The target was the flavodoxin domain-containing protein from Ornithinibacillus caprae.

Target sequence: MFIENGGDLNTIIIYATKHGTVEKAVSLLKRNLKGNIIIANVNKHVPSLEIFDTVIIGGSIYYGKVQKELTQYMKKNSRLLLTKRLGLFLCAGHPNPQQRKIEMENAFPKEILEHALLTSSPT

Starting minibinder: MSKEEIEEIVELVFSALEIAKAFGLIKDPRVALALFVRAVKQLIKSKEERIELLKSIIEHLEKKGFSKKDIDIYKKMLEKEEQ

Predicted starting complex, target first:
């Protein structure tokens, strides 16, 4: 069996922001990530996950937590997310690596974090 | 655009590009970053805000251990804005 990659994988990047200017700037990232990549703000509209093979989820830490809308989204959609190639990230992580690990464990439901193929916390 | 919004944008982009490269969605995050910077600078009308963007990008590249040659591209952009 041969997999023809005539385009990129069907990928959605789900991010949480309450800043409209941040959302607008981030949408420009899609233009630089060729193919079938959709970027969605969880605070607005997230398309159905059924057509996506790869899901990347992340957000900023505010007051030690990610936005509750992101956590609620992951819990609501956990069954489907556990069938996907899943990547997770956090922005503005603590400079201490041990604290960043705690932030990841606090931000993502345990099943989601254990399923993820890739994780990143910036520093 | 506030300094906090600029920082959030930069951190998100670096995180997203890192994961995208790891999933094989992009070959060279340096090219994607350069194209992104060119596009987002057009959203930013204030000279001071464009300077803040470039400083944040340089800071992140240095922290991530990018080569001096790759970082110098943005340092030259910053010098031009400051003139």

All structures here were computed, and the binding outcomes are predictions drawn from them rather than measurements.

## Trial 1: E5N

In the binder's first helix, E5 lay against the target's H19 and V22 and hydrogen-bonded to its T21. With E5N, predicted binding was weaker. The asparagine kept only H19, probably because it was too short to reach the other partners. Nearby, the binder's E8 also traded its hydrogen bond to target T17 for one to S60.

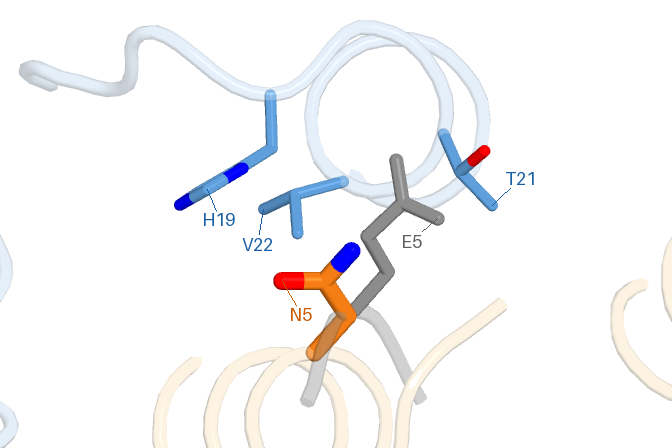
E5N beside target H19, T21 and V22, with the old side chain in gray, the new one in orange and target residues in blue. The close-ups each come from a single predicted structure, whose polar contacts are dashed; the text counts only contacts that most of the models share.

## Trial 2: A32L

A32, in the binder's second helix, only grazed the target's N32. The A32L variant came out behind the baseline, still the starting design, in the prediction. Leucine merely brushed target L29 and L33, so the added bulk bought no real packing. The binder's distant E5 lost touch with target V22, but the contacts offered no clear explanation for the decline.

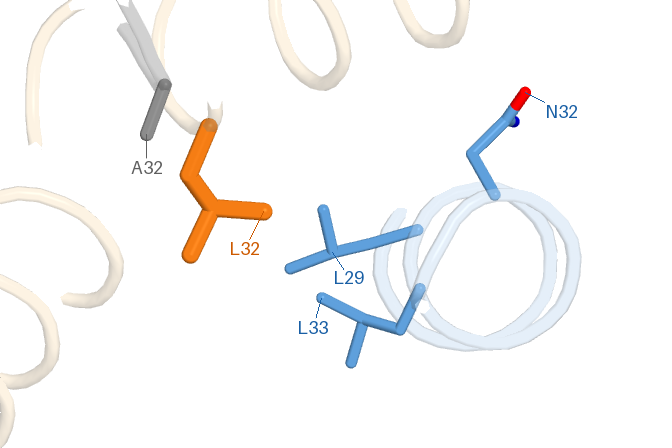
A32L with target L29, N32 and L33.

## Trial 3: S15L

The binder's S15, midway along the first helix, rested against target F89. S15L was predicted to bind worse. Leucine kept F89 and reached the target's C91, S120 and P122 as well, yet the binder's E5 lost its hydrogen bond to target T21, and L43 left target A25. A larger side chain here may have nudged the helix out of its preferred seat.

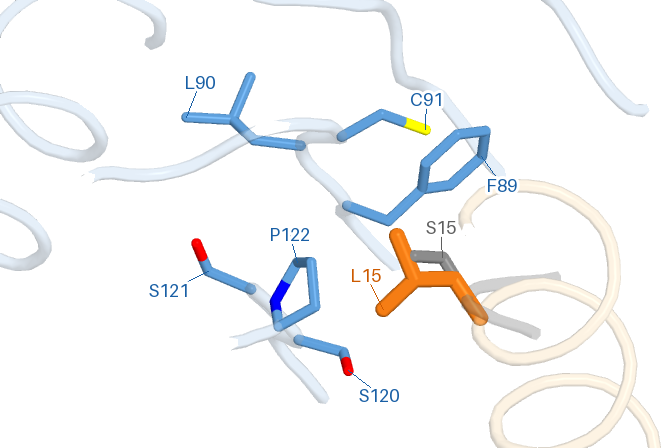
S15L among target F89, L90, C91, S120, S121 and P122.

## Trial 4: E8R

E8, on the binder's first helix, hydrogen-bonded to the target's T17, H19 and Y62 and leaned on V22. Predicted binding was far weaker with E8R, and the binder could no longer be placed reliably on the target. Arginine is longer, oppositely charged and a hydrogen-bond donor, so it was probably a poor match for polar groups that had accommodated a carboxylate.

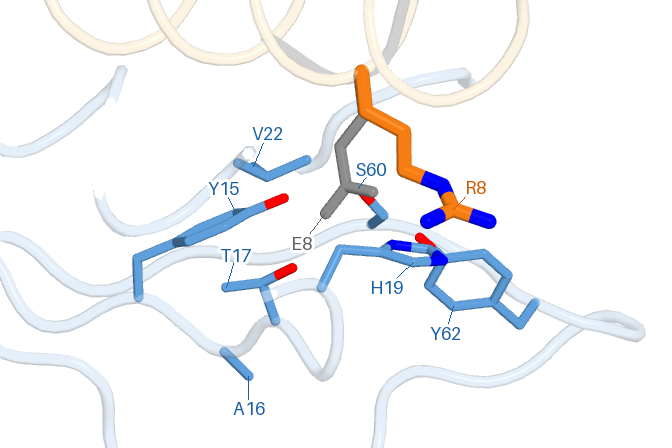
E8R, laid onto the earlier design's pose, with target Y15, A16, T17, H19, V22, S60 and Y62.

## Trial 5: E8L

The same binder glutamate, with its hydrogen bonds to target T17, H19 and Y62, was next replaced by leucine. E8L was predicted to be deleterious, though less so than arginine. Leucine preserved the contact with target V22 but could make none of the hydrogen bonds. Together, these substitutions suggested that the carboxylate mattered and that nonpolar packing could not replace it.

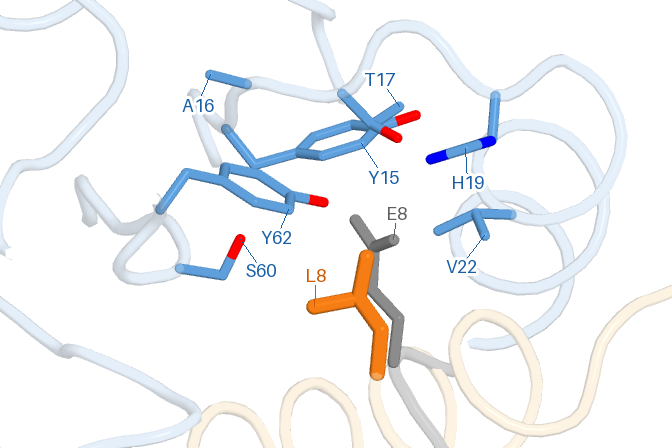
E8L with target Y15, A16, T17, H19, V22, S60 and Y62.

## Trial 6: L12N

L12 projected from the binder's first helix into a hydrophobic pocket formed by the target's Y15, V26, F89 and C91. L12N fell far behind in the prediction, leaving the binder's position uncertain. Asparagine is not much smaller than leucine, so polarity was the likelier problem: burying an amide costs it the surrounding water, and this pocket offered little in return.

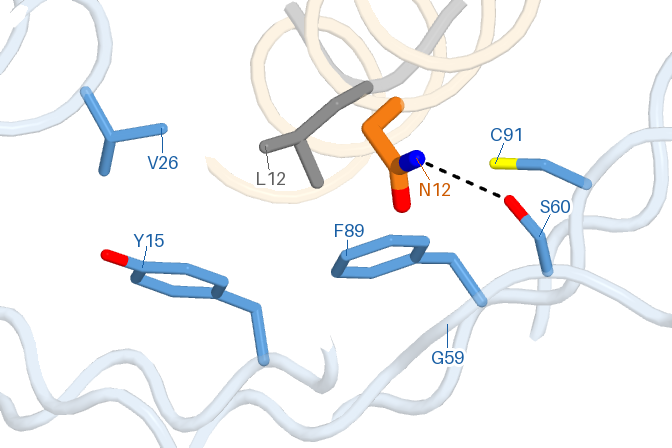
L12N with target Y15, V26, G59, S60, F89 and C91.

## Trial 7: E11T

The binder's E11, also in the first helix, touched target C91 and A92 and hydrogen-bonded to the backbone of A92. E11T was predicted to be roughly neutral. Threonine retained only C91, which suggested that the link to A92 contributed little, as is common for hydrogen bonds that compete with water. The baseline kept its glutamate.

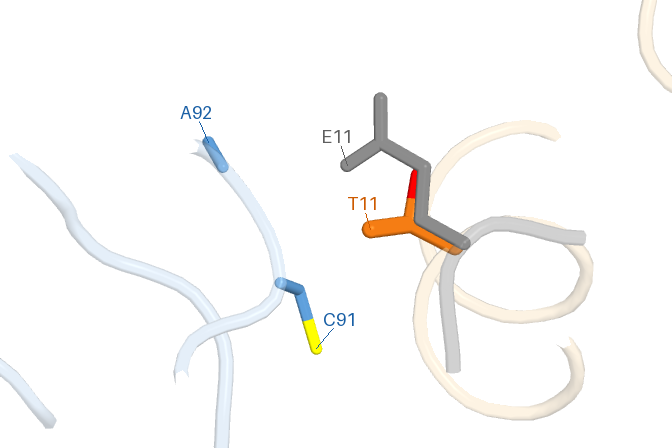
E11T next to target C91 and A92.

## Trial 8: I19D

Farther along the binder's first helix, I19 sat against I56, L118 and S120 in the target's strands. The I19D variant was predicted to bind worse. Aspartate held on to I56 and found a hydrogen bond to the backbone of target L88, but gave up L118 and S120, while the binder's E5 and E8 lost bonds to target T21 and T17. The new bond probably could not repay the cost of putting a charge on a largely nonpolar surface.

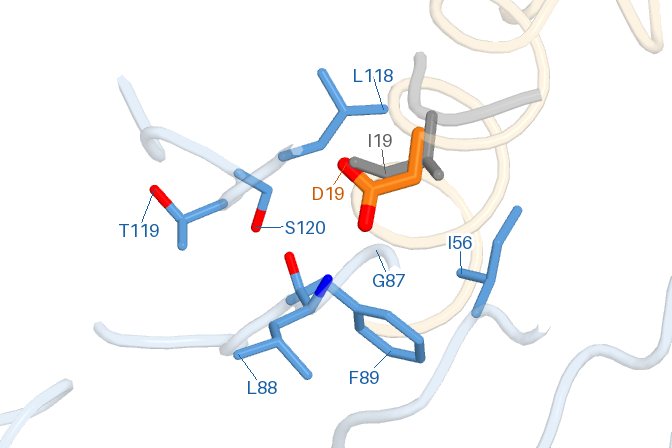
I19D with target I56, G87, L88, F89, L118, T119 and S120.

## Trial 9: M1P, L12D and L25F

At the binder's N-terminus, M1 only skimmed target T21. L12 occupied the pocket of target Y15, V26, F89 and C91, and L25, in the loop after the first helix, touched target L9 and T11. With M1P, L12D and L25F together, predicted binding was much weaker and no dependable binding mode emerged. Given the result with L12N, a charge in that pocket was the obvious suspect, although the mutations could not be judged separately.

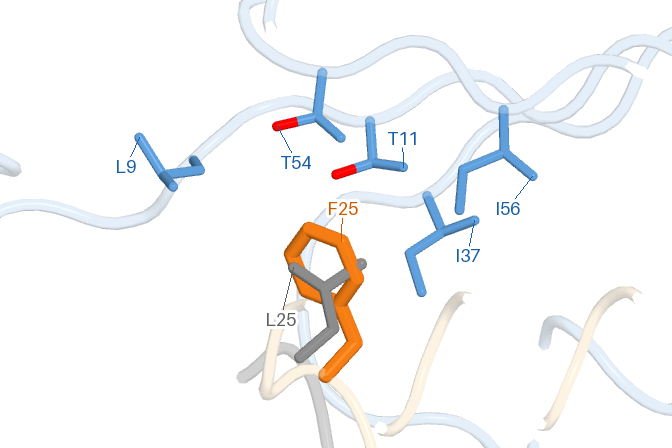
L25F with target L9, T11, I37, T54 and I56.

## Trial 10: I26V

I26, in the same binder loop, made only glancing contact with target L33. I26V came out far ahead in the prediction and became the new baseline.

Valine itself still did no more than graze the target, now at N32 and L33. Around it, the binder's L25 gained a backbone-to-backbone hydrogen bond with target K34, I19 reached target F89, and F36 reached target A25. The binder's E11 and F23 lost their hydrogen bonds to target A92 and R85. Removing a methyl group may have let the loop settle more comfortably, though the contacts did not fully account for so large a gain.

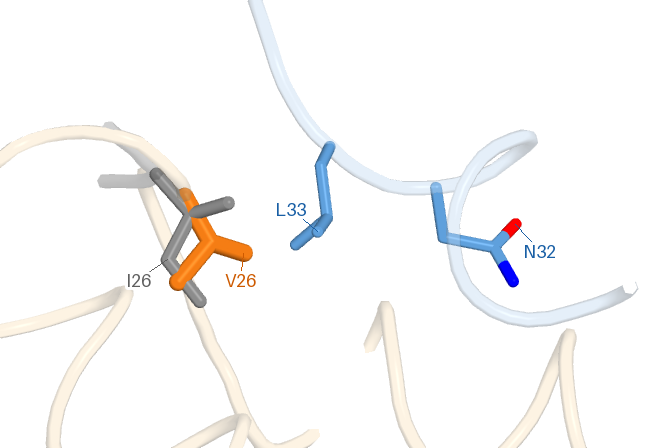
I26V beside target N32 and L33.

## Trial 11: L12V, S15F and L43Y

In the binder's first helix, L12 contacted target Y15, V26, F89 and C91, and S15 touched F89. In its second, L43 lay against target K24 and L28. Combining L12V, S15F and L43Y was predicted to weaken binding relative to the I26V baseline.

Valine no longer reached the target's V26, and tyrosine kept the partners leucine had. Phenylalanine spread across target F89 to C91 and S120 to P122, while the binder's I19 lost S120. An underfilled pocket at position 12 and crowding at 15 were both plausible, but neither was isolated.

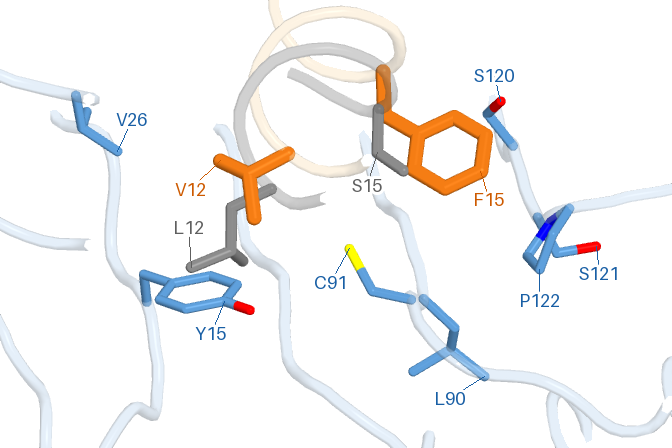
L12V and S15F with target Y15, V26, L90, C91, S120, S121 and P122.

## Trial 12: V40M

V40, on the binder's second helix, faced A25 on a target helix. For V40M, predicted binding was weaker. Methionine added target L28, but across the interface the binder's E5 lost target V22 and L12 lost target Y15. The longer side chain may have shifted the binder enough to loosen the fit of its first helix.

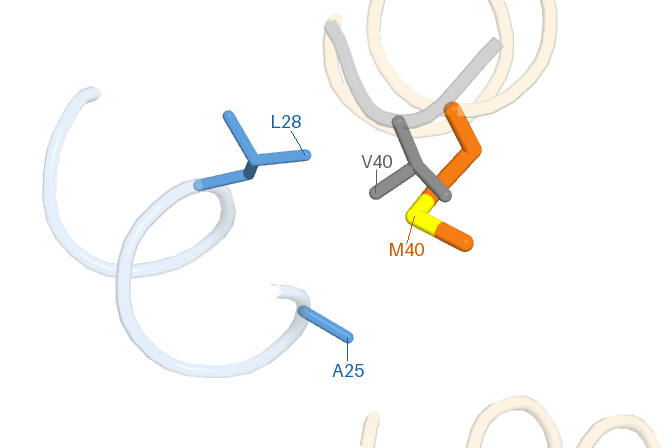
V40M against target A25 and L28.

## Trial 13: L25A

In the baseline, the binder's loop residue L25 touched target T11 and shared a backbone hydrogen bond with target K34. L25A was predicted to be deleterious. Alanine contacted the target's T11 and I37, but the K34 bond disappeared. The binder's L17 also lost target L29, and I19 and A22 lost target L118. Since alanine has the same backbone groups, the larger side chain had probably helped hold this region in position.

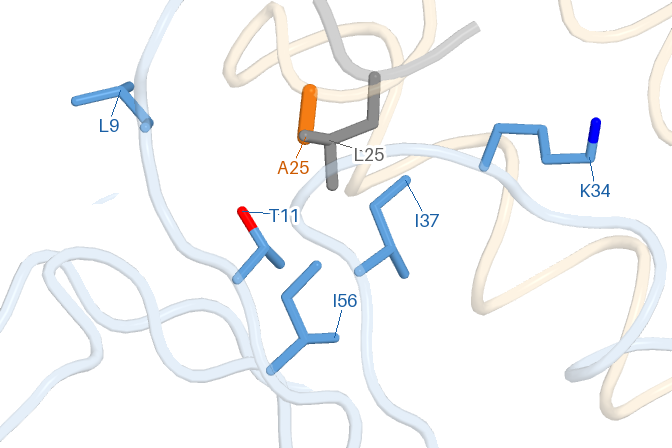
L25A with target L9, T11, K34, I37 and I56.

## Trial 14: S15G

The binder's S15, still resting on target F89, was changed to glycine. S15G was predicted to bind better and joined I26V in the baseline.

Glycine scarcely met F89, but the binder's neighboring A16 now pressed against it. The binder's I19 traded target L118 and S120 for G87, and F23 recovered its backbone hydrogen bond to target R85. Glycine usually destabilizes a helix, but here it may have allowed a closer approach to the target's strands. That reading also fitted the poorer predictions for the variants carrying leucine or phenylalanine here.

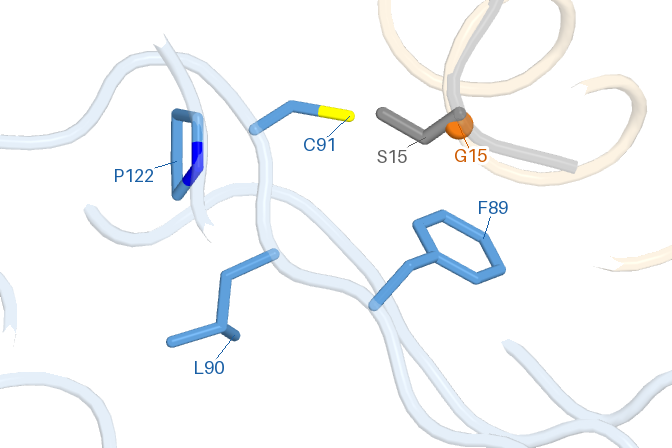
S15G with target F89, L90, C91 and P122.

## Trial 15: I19F

The binder's I19 now nestled against target I56, G87, L88 and F89. I19F left the design far behind the baseline in the prediction. Phenylalanine kept all those partners and added target L118, T119 and S120, but the binder's F23 lost its backbone bond to target R85. The ring was probably too large for the space. Taken with I19D, this suggested a site that selected for size as well as hydrophobicity.

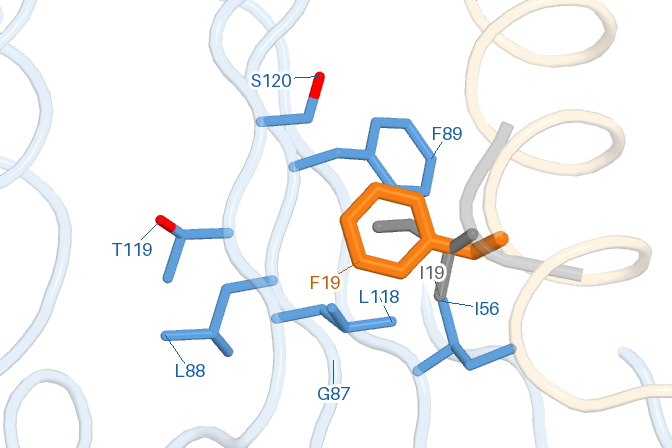
I19F among target I56, G87, L88, F89, L118, T119 and S120.

## Trial 16: E7R, F36W and V37T

F36, in the binder's second helix, lay across target A25, L28 and L29. Neither its neighbor V37 nor E7 in the first helix contacted the target consistently. Predicted binding was stronger with E7R, F36W and V37T, and all were carried forward.

Tryptophan stayed against L28 and L29 and hydrogen-bonded to the backbone of target A25, presumably through the indole NH that phenylalanine lacks. R7 and T37 had no lasting target contacts. The binder's E4 and E18 gained packing against target Y62 and S120, while L35 and L43 lost target N32 and A25. The tryptophan offered the most direct explanation, but it was never tested alone.

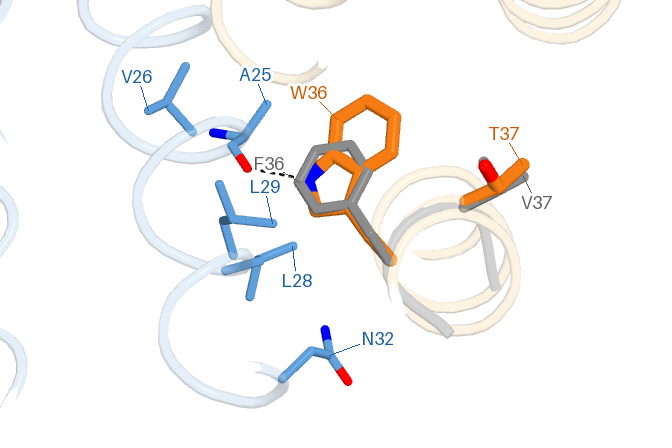
F36W and V37T with target A25, V26, L28, L29 and N32.

## Trial 17: L25I

The binder's L25, still touching target T11 and bonded through its backbone to target K34, was exchanged for isoleucine. L25I made little difference to predicted binding, and the baseline retained leucine. Isoleucine preserved both interactions, and the binder's V26 gained contact with target L33. Set beside L25A, this suggested that aliphatic bulk mattered more here than the exact branching.

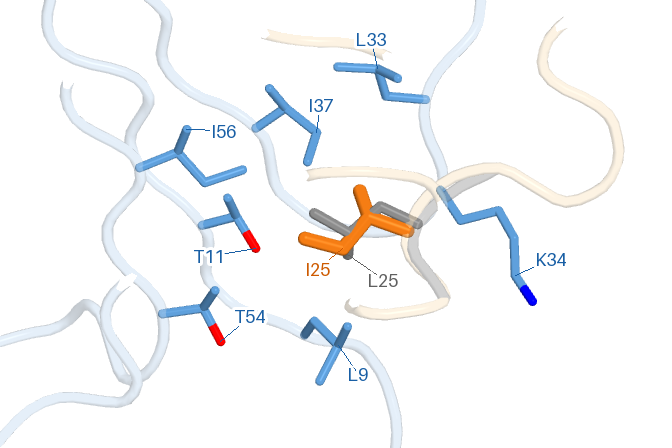
L25I with target L9, T11, L33, K34, I37, T54 and I56.

## The final design and what the target wants

The best design came from trial 16 and carried E7R, S15G, I26V, F36W and V37T. It was predicted to bind far better than the starting design, with a confidently modeled interface.

Final minibinder: MSKEEIREIVELVFGALEIAKAFGLVKDPRVALALWTRAVKQLIKSKEERIELLKSIIEHLEKKGFSKKDIDIYKKMLEKEEQ

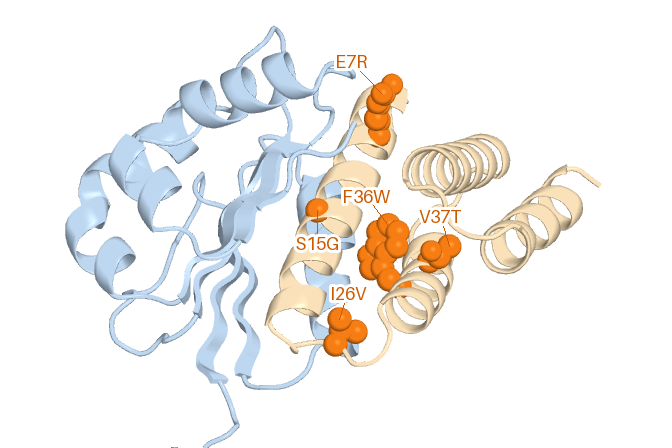
The final complex, with the target in pale blue, the binder in pale orange and side chains that differ from the start as orange spheres.

The predictions favored a hydrophobic center on the binder's first helix, with leucine at 12 against target Y15, V26 and F89, and isoleucine at 19 over target I56, G87 and F89. The binder's F23 extended this surface across target T54, I56, L117 and L118, though it was never varied. At the polar end, they favored glutamates at binder positions 5 and 8, hydrogen-bonding to the target's T17, H19, T21 and Y62. Position 11 tolerated threonine.

Elsewhere on the binder, the predictions favored glycine at 15, leucine or isoleucine at 25, and valine at 26. Against the target helix bearing A25, L28 and L29, they favored valine over methionine at 40 and, within a combined change, tryptophan at 36.

They argued against polar residues at 12 or 19, arginine or leucine at 8, asparagine at 5, alanine at 25, and extra bulk at 15, 19, 32 or 40. Larger side chains often touched more of the target while weakening predicted binding, whereas the single mutations that improved it both made a side chain smaller.